Q: The target is Dps, a ferritin-like DNA-binding protein from an uncultured Caudovirales phage. The binder is a nanobody, and both chains are numbered sequentially.
Target sequence: MEQLQKAAKVAFASEFTFYLKAHFFHWNVEGINFQELHALFDTINSEVYSAIDPFAEKIRALGAYAPGSNSRFSVLSQINDETSVKPAEAMVAELLQDSDNMVKVLKRVYDMAEVAGEHGFSNFLAERMDAHRKHSWQLRATSK
Starting binder sequence: EVQLVESGGGLVQAGGSLRLSCVASGIDFSDKAMAWYRQPPGNERDWVATILGALIALADSVKGRFTVSRDNAKNTLYLQMNSLEPEDTATYYCWDYGNQIWGQGTLVTVSS
How does the starting design sit?

A: It lies across target helices and a nearby loop. From CDR1, K32 sits near the target's K104, a like charge, and A33 packs against Q97. In CDR2, L52 meets A93 and L55 meets E89. In CDR3, W95 packs on N80, Y97 hydrogen-bonds to K86 and packs on E94 and Q97, and Q100 reaches Q78, I79, N80 and D98. Framework residues Y37 and W47 hold the loop side, around E82, S84, K86 and P87. All of this, structures and outcomes alike, is computed; none of it has been measured in an experiment.

Q: Take L55H, in CDR2. What happens when that leucine becomes histidine?

A: The variant is a far poorer predicted binder, so L55 stays. In the parent sequence, L55 packs on the target's E89. With H55 the model can't settle on a reliable placement, so there are no new contacts to read. A likely factor is the swap of a greasy side chain for a more polar ring.

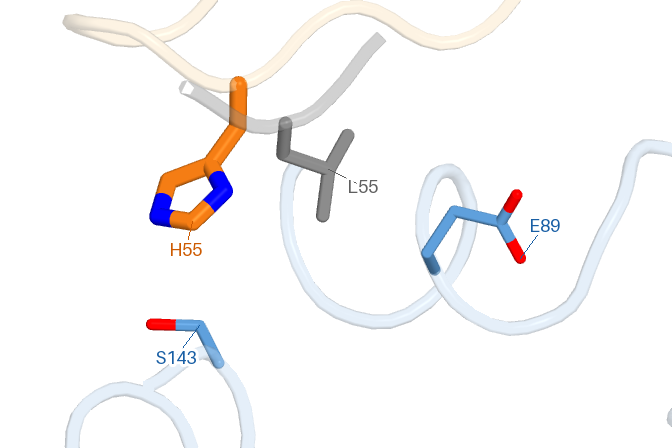
L55H in close-up, with the old side chain in gray, the new one in orange, and the target's E89 and S143 in blue. Dashes in these pictures mark polar contacts in a single prediction; some don't hold up in repeat predictions, and the text doesn't count them.

Q: And D31E, in CDR1, which keeps the acid but lengthens it?

A: It is about an equal predicted binder, and the parent sequence is kept. D31 only grazes the target's Q97, and E31 makes no lasting contact. With so little at stake here, a small effect is unsurprising.

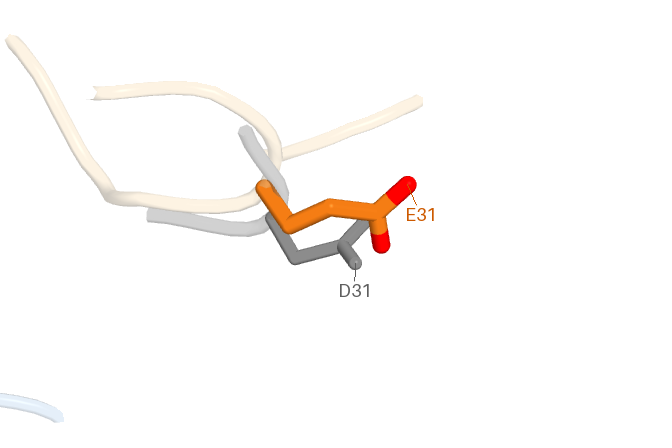
D31E in close-up, with no target residue near enough to be drawn.

Q: What about four mutations together: A33S in CDR1, L55R in CDR2, and G98K and Q100R in CDR3?

A: Together they make a far poorer predicted binder, and none is carried forward. A33 packs on Q97, L55 on E89, and G98 lies lightly against Q97 and N101, while Q100 makes several polar contacts around N80 and D98. The variant's pose is too uncertain to show what replaces them. Three added positive charges near the target's K104 and K86 may be unwelcome, but the blame can't be divided among the four.

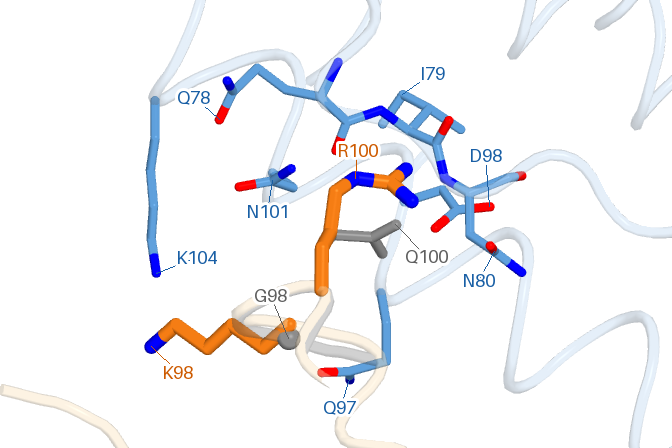
Q100R and G98K, laid onto the earlier design's pose, near the target's Q78, N80, Q97, D98, N101 and K104.

Q: Now a bulkier set: D31G and A33F in CDR1, with L52Y and L55F in CDR2?

A: This variant is a poorer predicted binder, and the parent sequence stands. F33 reaches A93 and E94 as well as Q97, and F55 adds A90 to E89. Yet Y52 touches A93 and L96 only lightly, where L52 packed on A93, and W47 loses its packing on A90. Crowding is a possible reason: the added bulk may disturb neighbors. Which mutation matters most is unknown.

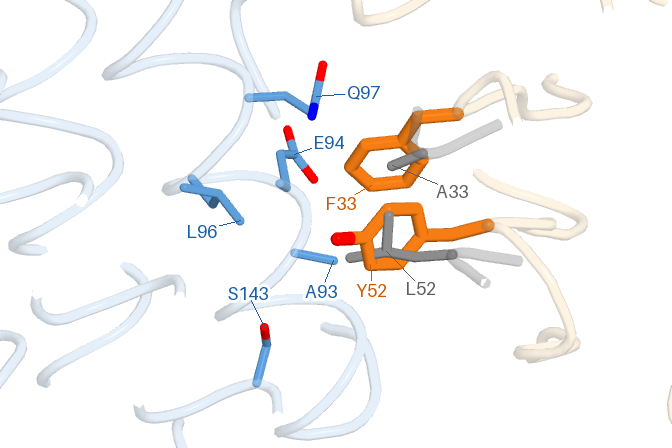
A33F and L52Y in close-up, with the target's A93, E94, L96, Q97 and S143.

Q: Consider K32N alone, in CDR1.

A: It is a far better predicted binder, and N32 joins the parent sequence. K32 sat near the target's K104, positive beside positive. N32 carries no charge and merely brushes Q97, while the binder's Y97 gains a hydrogen bond to E94. Relief from the like charge probably contributes.

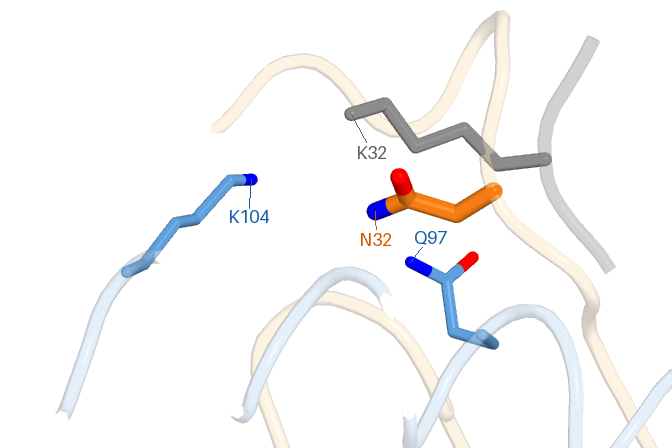
K32N in close-up, beside the target's Q97 and K104.

Q: Onto that parent go L52Y in CDR2 and G98Y, N99Y and Q100S in CDR3. How does this variant do?

A: It is a better predicted binder, and all four mutations are carried forward. Y52 packs on A93, as L52 did, and also on L96. Y98 packs on D100, N101 and K104, where G98 offered only a backbone hydrogen bond to N101. Y99 lightly touches K104. S100 gives up I79 and the N80 backbone but bonds to the Q78 backbone and to N101. The larger aromatic surface plausibly helps, though the four can't be ranked.

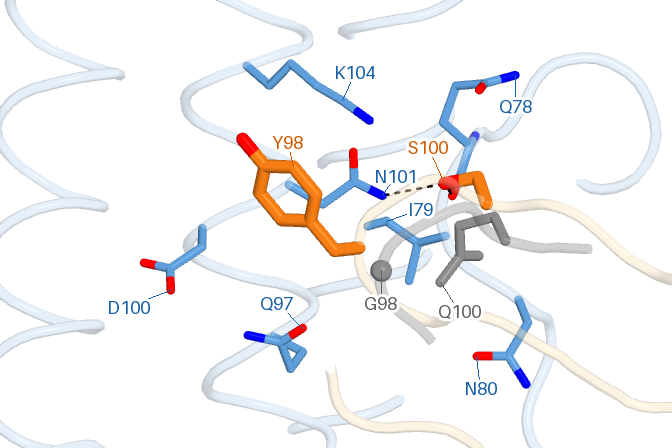
Q100S and G98Y in close-up, among the target's Q78, I79, N80, Q97, D100, N101 and K104.

Q: L55R places a positive charge near the target's E89. Does that suit it?

A: No, it is a far poorer predicted binder, and L55 remains. L55 packs on E89, but the arginine variant has no dependable pose, so no salt bridge can be claimed. Opposite charge alone seems not to make up for the lost hydrophobic side chain.

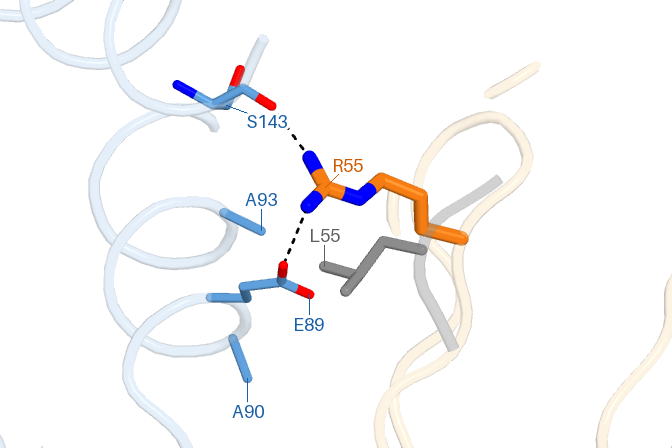
L55R in close-up, near the target's E89, A90, A93 and S143.

Q: N32Q in CDR1 keeps the same amide and adds a little length. What then?

A: It is a far poorer predicted binder, so N32 stays. Both side chains make the same faint contact with Q97, so the contacts don't explain the drop. Being uncharged is evidently not enough here, and the extra length may be awkward.

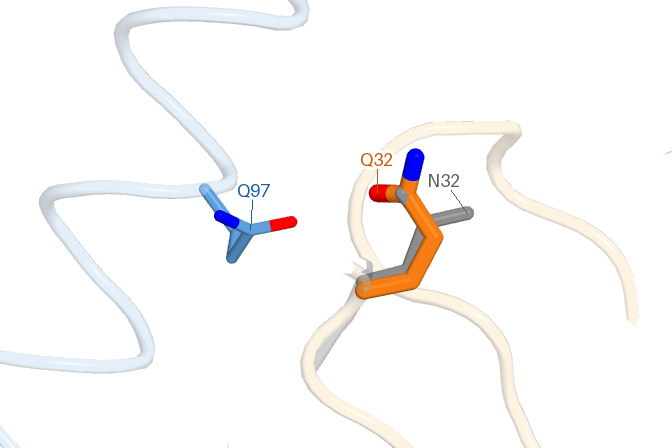
N32Q in close-up, with the target's Q97.

Q: Next, Y52G and L55G in CDR2 with Y97K and Y98S in CDR3?

A: The variant is a far poorer predicted binder, and the parent sequence is unchanged. Y52 packs on A93 and L96, L55 on E89, Y97 on N80, E94 and Q97, and Y98 on D100, N101 and K104. The model finds no trustworthy arrangement for the replacements. Losing four large side chains at once probably strips away much of the packing, but their shares can't be separated.

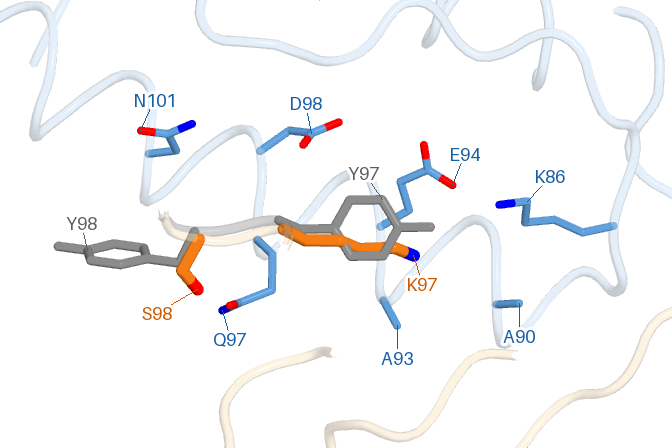
Y97K and Y98S, laid onto the earlier design's pose, near the target's K86, A93, E94, Q97 and N101.

Q: How about D31P in CDR1 with Y97H, Y98N and S100K in CDR3?

A: It is a far poorer predicted binder, and nothing is kept. D31 contributes little, but Y97 packs on the target and hydrogen-bonds to K86 and E94, Y98 covers D100, N101 and K104, and S100 bonds to N101 and the Q78 backbone. No clear pose emerges for the variant. Reduced aromatic surface is a reasonable suspect, though not one this combination can isolate.

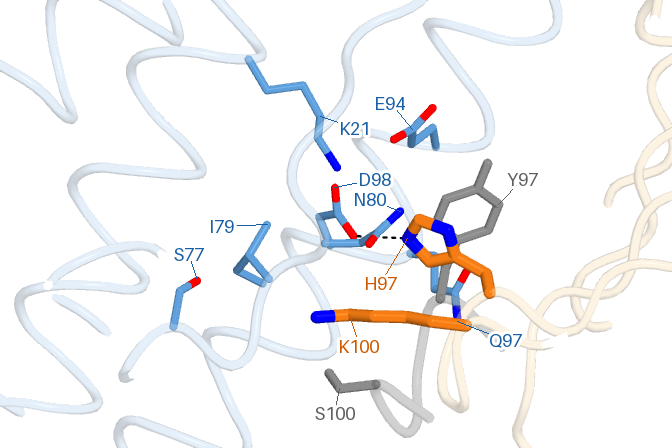
Y97H and S100K in close-up, with target residues including N80, E94, Q97 and D98.

Q: And A33I in CDR1, A57P in CDR2, and W95D and S100G in CDR3?

A: Again a far poorer predicted binder, with the parent sequence retained. A33 packs on Q97 and bonds to it through its backbone, A57 lies lightly against P87 and A90, W95 packs on N80, and S100 has its polar contacts with Q78 and N101. The variant can't be placed with confidence. S100G removes the side chain that makes those bonds, which may hurt, but the four effects are tangled.

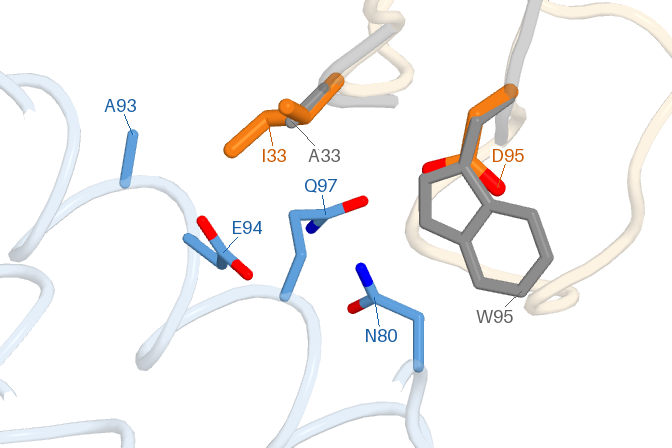
A33I and W95D, laid onto the earlier design's pose, near the target's N80, A93, E94 and Q97.

Q: What does W95V do by itself, with a much smaller side chain in CDR3?

A: It is a better predicted binder, and V95 is carried forward. W95 packed on N80, which V95 only skims. In exchange, framework W102 packs on N80 and hydrogen-bonds to it, and S100 bonds to it too. Some backbone hydrogen bonds disappear, from R45, Y97 and Y98. The smaller valine may give W102 and S100 better access to N80.

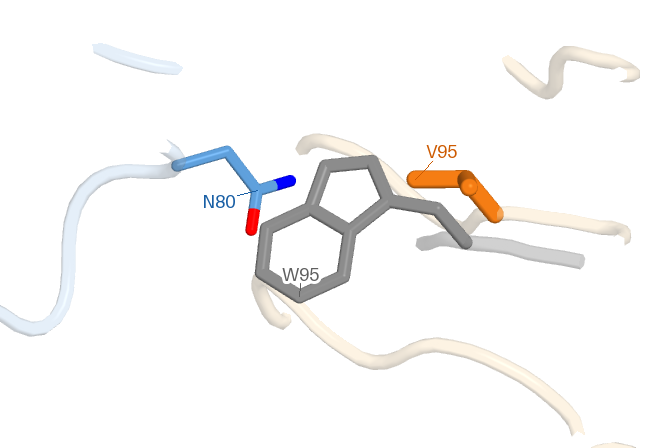
W95V in close-up, with the target's N80.

Q: Try Y52N, in CDR2.

A: It is a poorer predicted binder, so Y52 stays. Y52 packs on both A93 and L96, whereas N52 keeps only A93, and S100 loses its hydrogen bond to N80. A small polar side chain likely covers these hydrophobic residues less well than tyrosine.

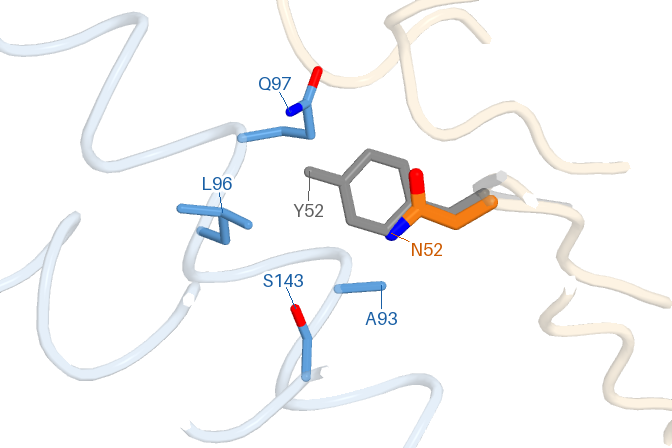
Y52N in close-up, near the target's A93, L96, Q97 and S143.

Q: Y99I, in CDR3, trades an aromatic ring for an aliphatic chain. Does that matter?

A: Hardly: it is about an equal predicted binder, and Y99 is kept. Either residue just touches the target's K104. The ring seems to do little specific work at this position.

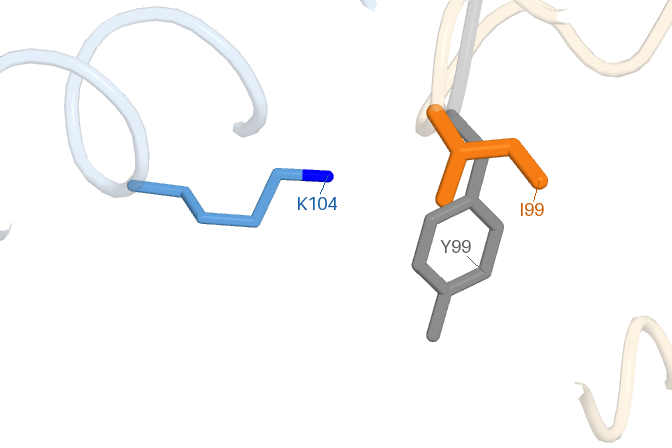
Y99I in close-up, beside the target's K104.

Q: Then D31T and N32T in CDR1, Y52H in CDR2 and Y98N in CDR3, all together?

A: This variant is a far poorer predicted binder, and the parent sequence holds. T31 and T32 touch Q97 as faintly as their predecessors. H52 keeps A93 but loses L96. N98 gains a hydrogen bond to K104 and packs on Q97, but gives up Y98's packing on D100, N101 and K104. Lost aromatic packing is the likeliest reason, without proof of which mutation dominates.

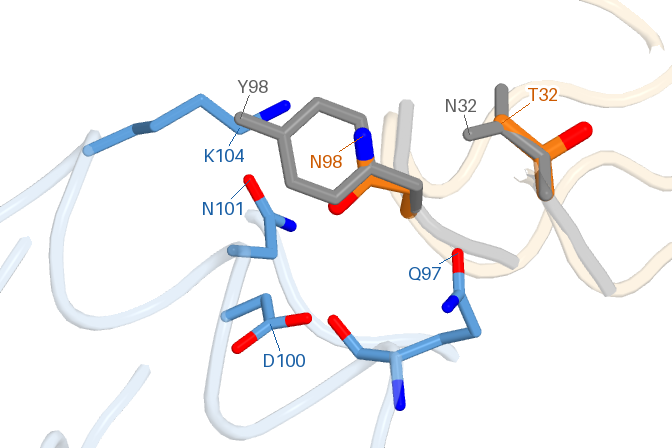
Y98N and N32T in close-up, near the target's Q97, D100, N101 and K104.

Q: And N32S, in CDR1?

A: It is on a par with the parent as a predicted binder, and N32 is retained. S32 brushes Q97 just as N32 does. Both are small and uncharged, which may be what this spot tolerates.

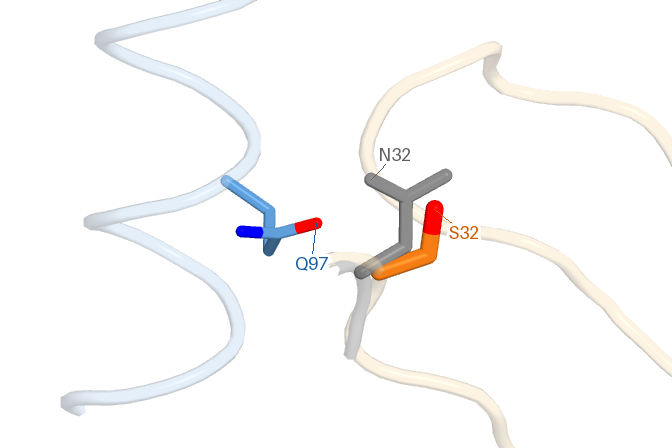
N32S in close-up, with the target's Q97.

Q: Which sequence is the overall best, then?

A: It is the parent carrying K32N, L52Y, W95V, G98Y, N99Y and Q100S, a far better predicted binder than the starting design.
Final binder sequence: EVQLVESGGGLVQAGGSLRLSCVASGIDFSDNAMAWYRQPPGNERDWVATIYGALIALADSVKGRFTVSRDNAKNTLYLQMNSLEPEDTATYYCVDYYYSIWGQGTLVTVSS

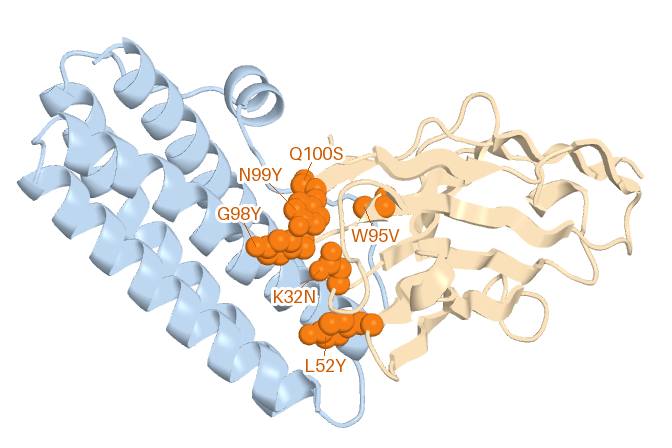
The whole final complex, with the target in pale blue, the binder in pale orange, and the side chains that differ from the start as orange spheres.

Q: What does this target want from a binder?

A: The predictions favor aromatic residues along the helices. Y97 packs on E94 and Q97 and bonds to K86, and Y98 covers D100, N101 and K104; every variant that replaces either one does far worse, though always with other mutations present. Y52 spans A93 and L96, and asparagine there is poorer on its own.

Position 55 favors leucine against E89: histidine and arginine each fail alone, and phenylalanine and glycine appear only in losing groups. Position 32 favors something small and uncharged, asparagine or serine, rather than lysine near K104 or the longer glutamine. Alanine at 33 is the safe choice, though its replacements were never tried singly.

Around N80, valine at 95 is favored over tryptophan, with W102 and S100 making the contacts. S100 arrived in a winning group, and lysine and glycine there appear only in losing ones, so its own value is less certain. Positions 31 and 99 look forgiving, at least for D31E and Y99I. The things to avoid are added positive charge near K104 and K86, and the loss of several packing side chains at once.